# Mutating a minibinder against a Streptomyces DUF2007 domain-containing protein

The target is a DUF2007 domain-containing protein from Streptomyces.

Target sequence: MAAINDPTTVFEALIAAHGIQVVELDSPFDGLYGHYLQHKDGTRLLVVPAGQDPSTRLWAARALLAHQGVMPV

Starting binder sequence: SSRLKRILAILRRMLRDIDKGEVKYPVLARPKGAKGPPTPAAIAAAIKAASPKERKRMSKEITKLIIKKIERKLNN

Predicted structure:
């Protein structure tokens, strides 16, 4: 079976599939898992904490995108 | 750093346009007063439970903080 299930590879595929620009920054406060902004002009930006656990990052990205109706599955 | 300048321009536009209803802005953060690591269910519930006004206010505050962090990086 293919071994592309690691969280980093899945995350990179997810952001590429949705045309999301990603920036890593030191979190402005504890407890921020991700900050997603989508403009009606199609611009999609995801800000993630630097040093974030890859599995947590993937989960957060999925949760944010599902909430916006971008990725139901 | 041309990428960071482009991101900064995007964030400034997003912040400007939030009040026009032109930006979707879910925020994934631990609810105030919560203890321990978040679960997917707890965060999803917090996102759904927050009023639209609360989500907007939080998104604007976080966007402003991110803008300041990028501005510092570009000024170094």
């Amino acid at each position: 079976m293919a071994a592309i299930n690691d969280p980093t590879t899945v995350f990179e595929a997810l952001i590429a599939a949705h045309g999301i620009q990603v920036v890593e920054l030191d979190s402005p406060f504890d407890g921020l898992y991700g900050h997603y902004l989508q403009h009606k002009d199609g611009t999609r930006l995801l800000v993630v904490p630097a040093g974030q656990d890859p599995s947590t990052r993937l989960w957060a990205a999925r949760a944010l995108l599902a909430h916006q109706g971008v990725m139901p599955v | 750093s041309s990428r960071l300048k482009r991101i900064l321009a995007i964030l400034r536009r997003m912040l400007r346009d939030i009040d026009k209803g032109e930006v979707k802005y879910p925020v994934l953060a631990r609810p105030k007063g919560a203890k321990g690591p978040p679960t997917p269910a707890a965060i999803a519930a917090a996102i759904k439970a927050a009023s639209p006004k609360e989500r907007k206010r939080m998104s604007k505050e976080i966007t402003k903080l991110i803008i300041k962090k990028i501005e510092r990086k570009l000024n170094n």

All structures and binding outcomes described here were computed, not measured.

## Step 1: Met14→Leu

Met14→Leu, in the binder's first helix, left predicted binding unchanged. Methionine had touched target Leu37, Gln38, His39 and Thr43. The shorter leucine reached only Leu37 and His39, which apparently sufficed. The starting design remained the parent sequence.

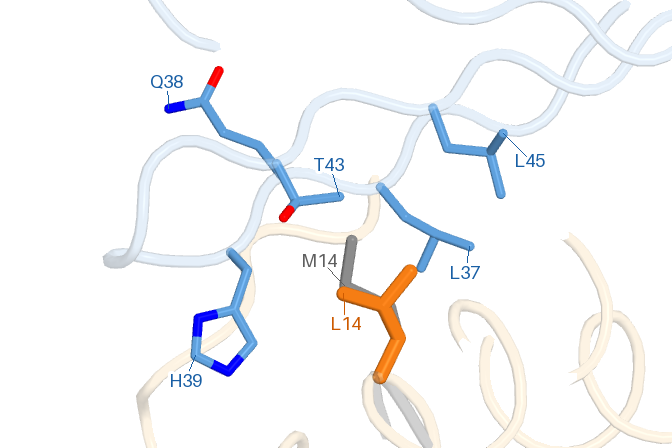
Met14→Leu, with the old side chain in gray, the new one in orange, and target Leu37, Gln38, His39, Thr43 and Leu45 in blue. In every panel, a dashed line is a polar contact in that particular model; a bond that most other predictions lack is treated as absent in the text.

## Step 2: Arg3→Ala

Predicted binding was unchanged by Arg3→Ala in the first helix, and the mutation was not kept. Alanine lost arginine's hydrogen bond to the backbone of target Val22, suggesting that this bond contributed little.

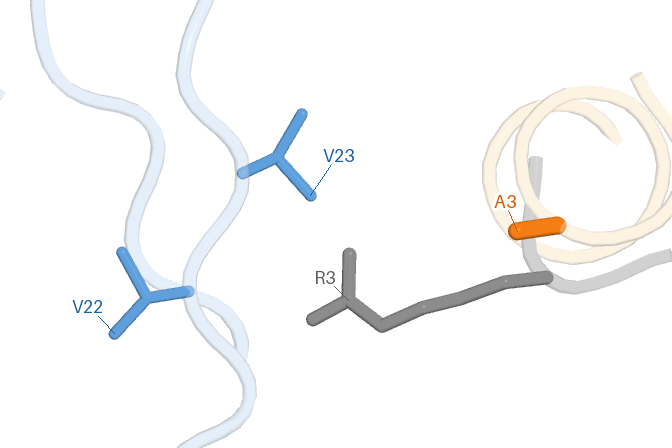
Arg3→Ala beside target Val22 and Val23.

## Step 3: Arg3→Glu and Lys24→Gly

Pairing Arg3→Glu with Lys24→Gly, in the binder's strand, left the modelled interaction about as strong. Glutamate lost the bond to target Val22. Glycine gave up contact with target Gln68 but preserved the backbone hydrogen bond to target Gln38, which needs no side chain. Neither mutation was retained.

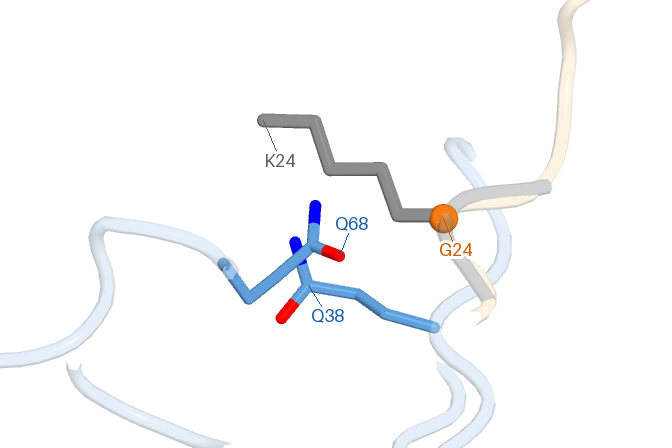
Lys24→Gly with target Gln38 and Gln68.

## Step 4: Lys24→Asn

Lys24→Asn reduced predicted binding and was discarded. The backbone bond to target Gln38 survived, while contact with target Gln68 disappeared. Glycine had lost that contact without penalty, so the cause may have lain elsewhere: binder Leu28 and Ile66 also parted from target Trp59 and His35, respectively.

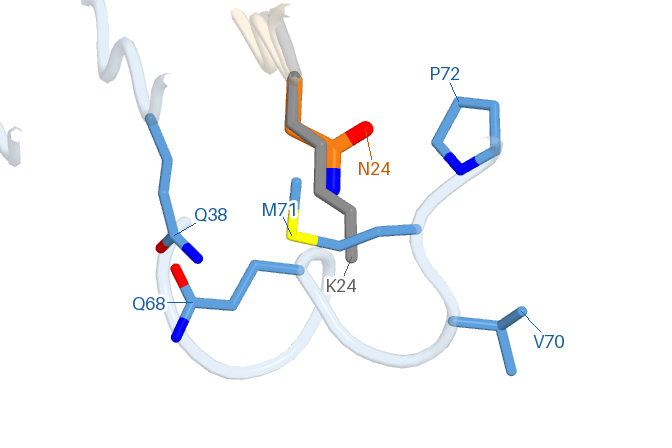
Lys24→Asn near target Gln38, Gln68, Val70, Met71 and Pro72.

## Step 5: Ile47→His

Ile47→His, in the second helix, was not expected to alter affinity. Both side chains rested against target His67, suggesting that this site tolerated a more polar residue. The parent sequence stayed the same.

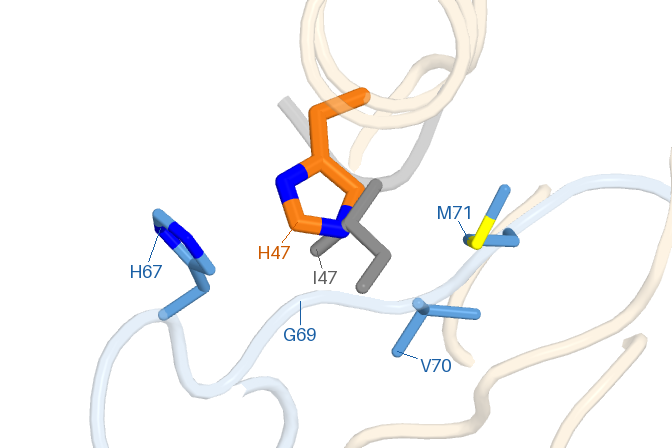
Ile47→His near target His67, Gly69, Val70 and Met71.

## Step 6: Lys24→Asn and Lys69→Leu

With Lys24→Asn and the third-helix mutation Lys69→Leu, the modelled interaction got weaker. Leucine traded lysine's contacts with target Asp26 and Pro28 for a glancing approach to target Leu25 and Ser27. Asparagine held both target Gln38 and Gln68 this time. It had been unfavorable alone, so leucine could not be blamed with confidence. Both were dropped.

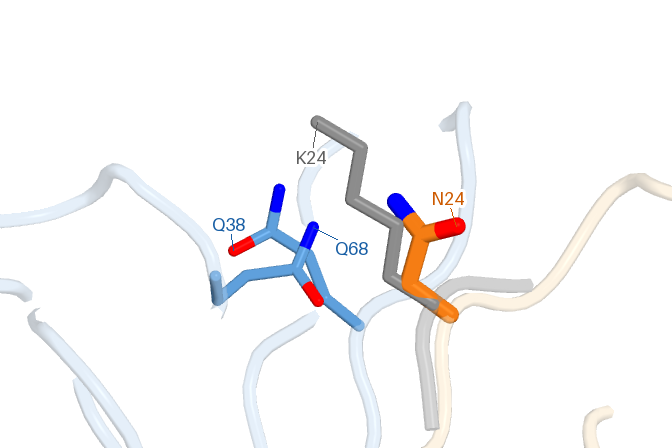
Lys24→Asn alongside target Gln38 and Gln68.

## Step 7: Ile7→Glu and Thr63→Tyr

Ile7→Glu and Thr63→Tyr, in the first and third helices, greatly reduced predicted binding and were rejected. Isoleucine had nestled against target Gln21, Val23 and Leu45, whereas glutamate only grazed Val23. Tyrosine replaced threonine's hydrogen bond to target His35 with packing against target Leu37. A charge facing a largely hydrophobic patch was a plausible cause, though tyrosine's bulk may also have mattered.

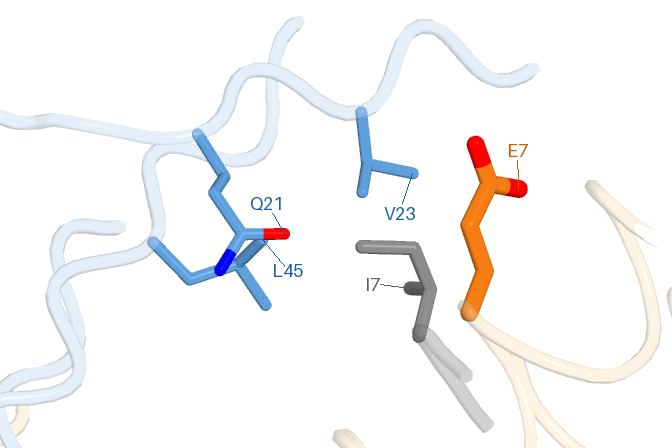
Ile7→Glu with target Gln21, Val23 and Leu45.

## Step 8: Arg13→Ser and Pro40→Leu

After Arg13→Ser in the first helix and Pro40→Leu in the second, the modelled interface deteriorated. The short serine lost arginine's salt bridge to target Asp41 and hydrogen bond to target Thr43. Leucine kept proline's contact with target Trp59 and added target Ala63, but lacked proline's rigidity. Either mutation could have been responsible, and neither was kept.

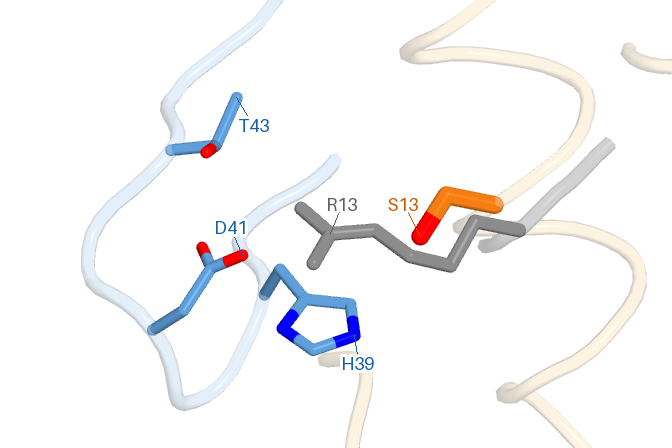
Arg13→Ser near target His39, Asp41 and Thr43.

## Step 9: Arg13→Glu and Ile47→Leu

Together, Arg13→Glu and Ile47→Leu left predicted binding unchanged. Glutamate lost the bonds to target Asp41 and Thr43, but may have compensated with a hydrogen bond to target His39 and a salt bridge to target Lys40. Leucine, like isoleucine, lay against target His67. The pair was set aside.

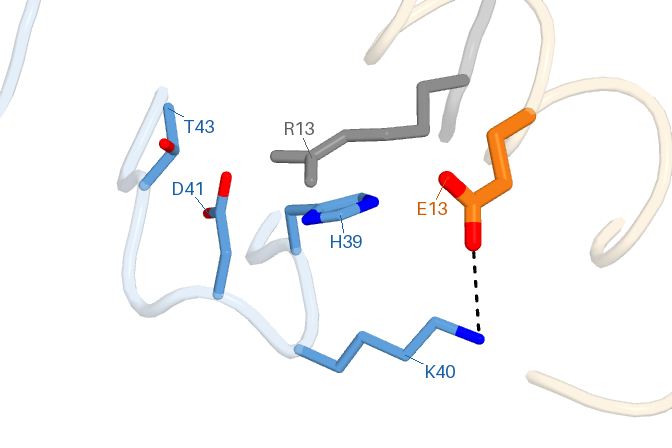
Arg13→Glu with target His39, Lys40, Asp41 and Thr43.

## Step 10: Ser59→Tyr

Ser59→Tyr, in the third helix, was expected to reduce affinity and was dropped. Tyrosine packed against target His35 and Leu37, which serine had only skimmed. However, binder Val23 lost target His39 and binder Pro26 lost target His67, so the large ring may have made its contacts at the strand's expense.

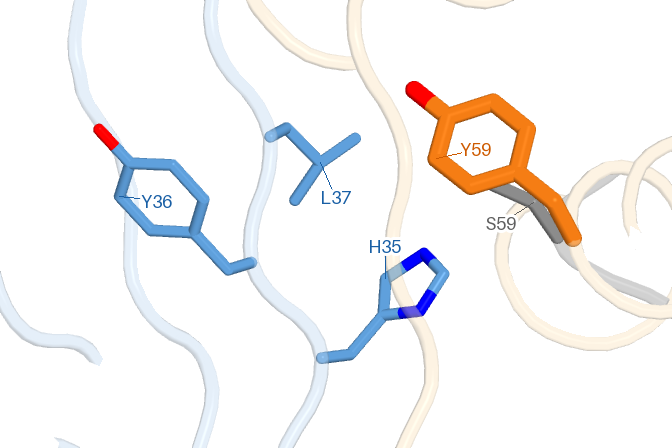
Ser59→Tyr beside target His35, Tyr36 and Leu37.

## Step 11: Glu22→Lys

Glu22→Lys, in the loop before the strand, made no appreciable difference to predicted binding and was not adopted. Reversing the charge removed a salt bridge to target Lys40, but packing and backbone bonding to that residue persisted, and contact with target His39 appeared. The salt bridge seemed dispensable.

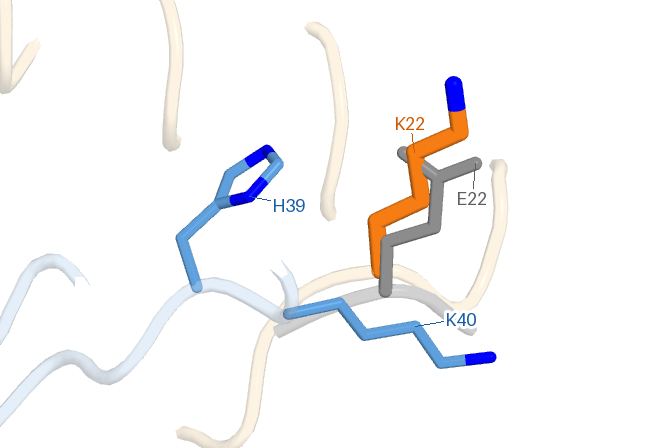
Glu22→Lys next to target His39 and Lys40.

## Step 12: Ile10→Leu

With Ile10→Leu in the first helix, the modelled interaction held steady. Leucine kept the contact with target Thr43 and also reached target Leu45, while binder Met14 lost target Gln38. The two hydrophobic isomers appeared interchangeable, and the parent sequence was retained.

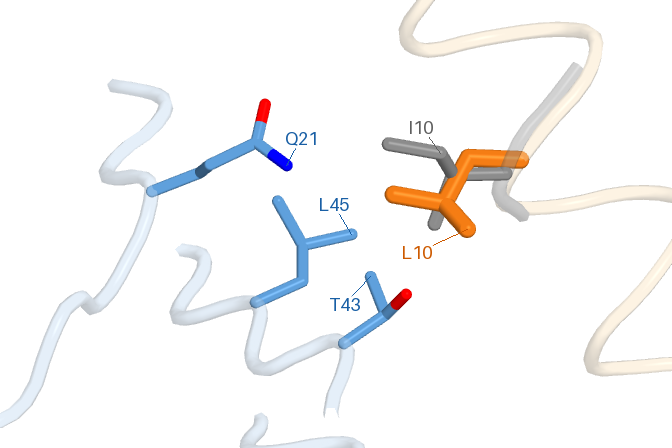
Ile10→Leu near target Gln21, Thr43 and Leu45.

## Step 13: Pro26→Val and Lys69→Thr

Pro26→Val in the strand and Lys69→Thr in the third helix improved predicted binding, giving a new parent sequence. Valine kept the backbone bond to target Tyr36 and packing with target Leu64 and Gln68, but no longer packed against target Tyr36 or His67. Threonine touched target Leu25 instead of Asp26 and Pro28. Valine favors strand geometry and has the backbone NH that proline lacks, which may have helped, although neither mutation was tested alone.

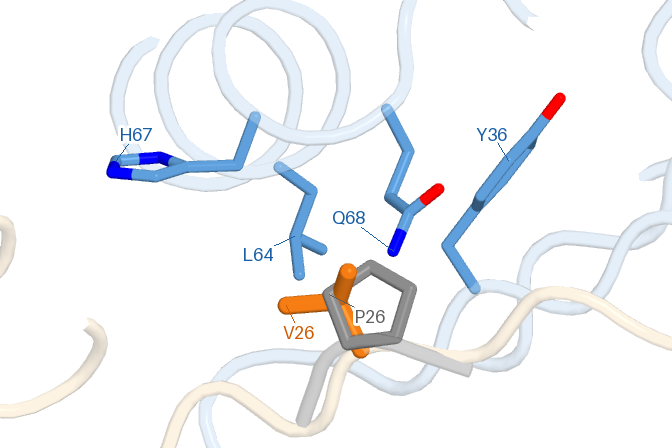
Pro26→Val among target Tyr36, Leu64, His67 and Gln68.

## Step 14: Ile66→Ala

Adding Ile66→Ala in the third helix made the modelled interaction stronger, and it was carried forward. Alanine kept isoleucine's contact with target Val47 but lost target Leu25. Meanwhile, binder Ile62 gained target Leu32, and binder Arg30 gained target Asp30. The smaller side chain may have let the helix settle more comfortably.

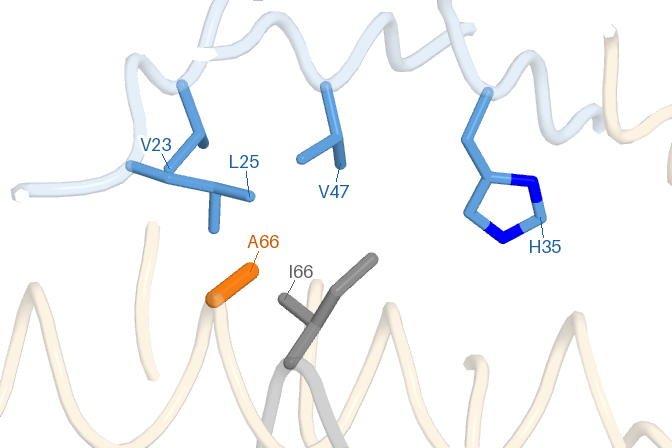
Ile66→Ala with target Val23, Leu25, His35 and Val47.

## Step 15: Lys24→Val

Lys24→Val left predicted binding unchanged and was not kept. In this parent sequence, lysine contributed only its backbone bond to target Gln38, and the strand-friendly valine did the same.

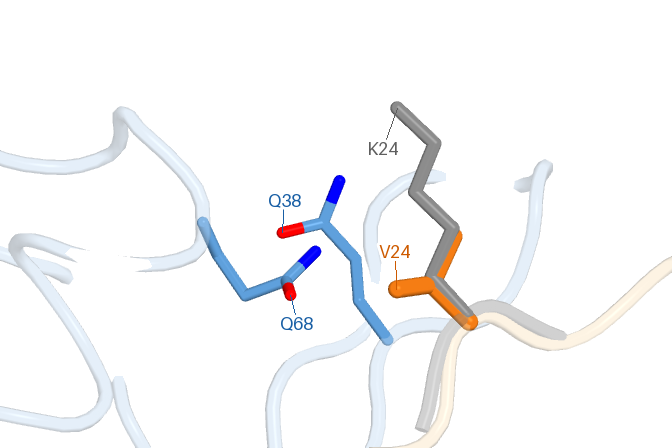
Lys24→Val beside target Gln38 and Gln68.

## Step 16: Leu28→Ala

The strand mutation Leu28→Ala was expected to enhance affinity and joined the parent sequence. Alanine preserved backbone bonds to target Tyr33 and Gly34 and packing with target Tyr33 and Leu64, losing target Ala60. Binder Val26, Pro40 and Ile43 gained contacts with target Tyr36, Trp59 and Tyr33, respectively, suggesting that less bulk let them approach these aromatic rings.

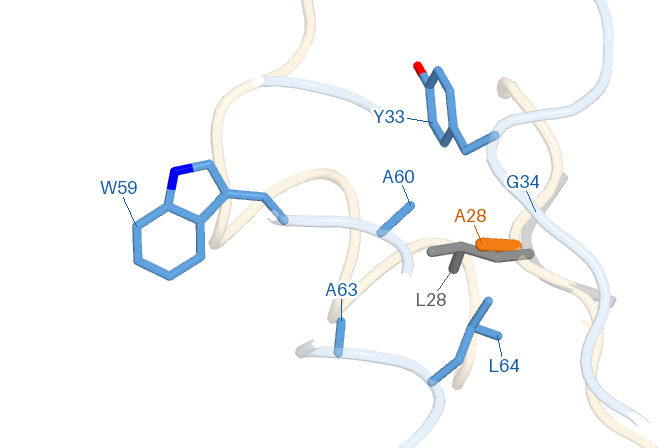
Leu28→Ala among target Tyr33, Gly34, Trp59, Ala60 and Leu64.

## What the predictions favor

The best design combined Pro26→Val, Leu28→Ala, Ile66→Ala and Lys69→Thr. Its predicted binding was greatly improved over the start, and its interface was modelled with confidence.

Final binder sequence: SSRLKRILAILRRMLRDIDKGEVKYVVAARPKGAKGPPTPAAIAAAIKAASPKERKRMSKEITKLAIKTIERKLNN

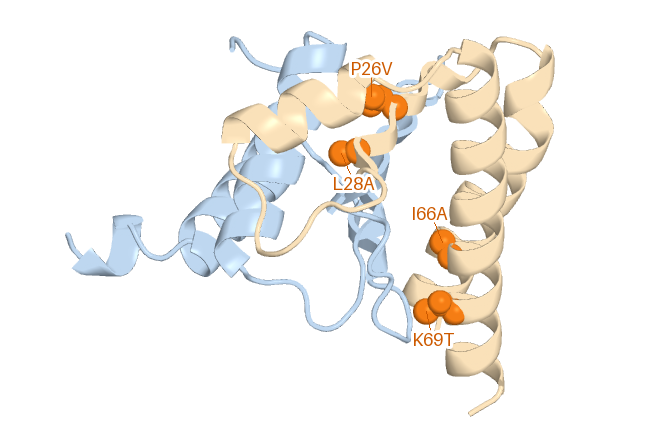
The whole final complex, with the target in pale blue, the binder in pale orange and side chains that differ from the start as orange spheres.

The predictions favor a binder strand whose positions 24, 26 and 28 bond to the backbone of target Gln38, Tyr36, Gly34 and Tyr33. Alanine is preferred over the larger starting residues at binder positions 28 and 66, while Val26 and Thr69 are supported only as a pair.

Around the strand, the favored design sets hydrophobic Leu11 and Met14 against target Leu45 and Leu37, and its Pro40, Ile43 and Ile47 against the target helix bearing Trp59 and His67. Binder Arg13, Arg30 and Arg72 supply positive charges for target Asp41, Asp30 and Asp26. Binder positions 3, 10, 14, 22 and 47 tolerated the substitutions tried.

The predictions argue against asparagine at binder position 24, tyrosine at 59, Ser13 with Leu40, and especially Glu7 with Tyr63. For this target, they favor preserving backbone pairing and trimming bulk at selected sites over enlarging side chains to add contacts.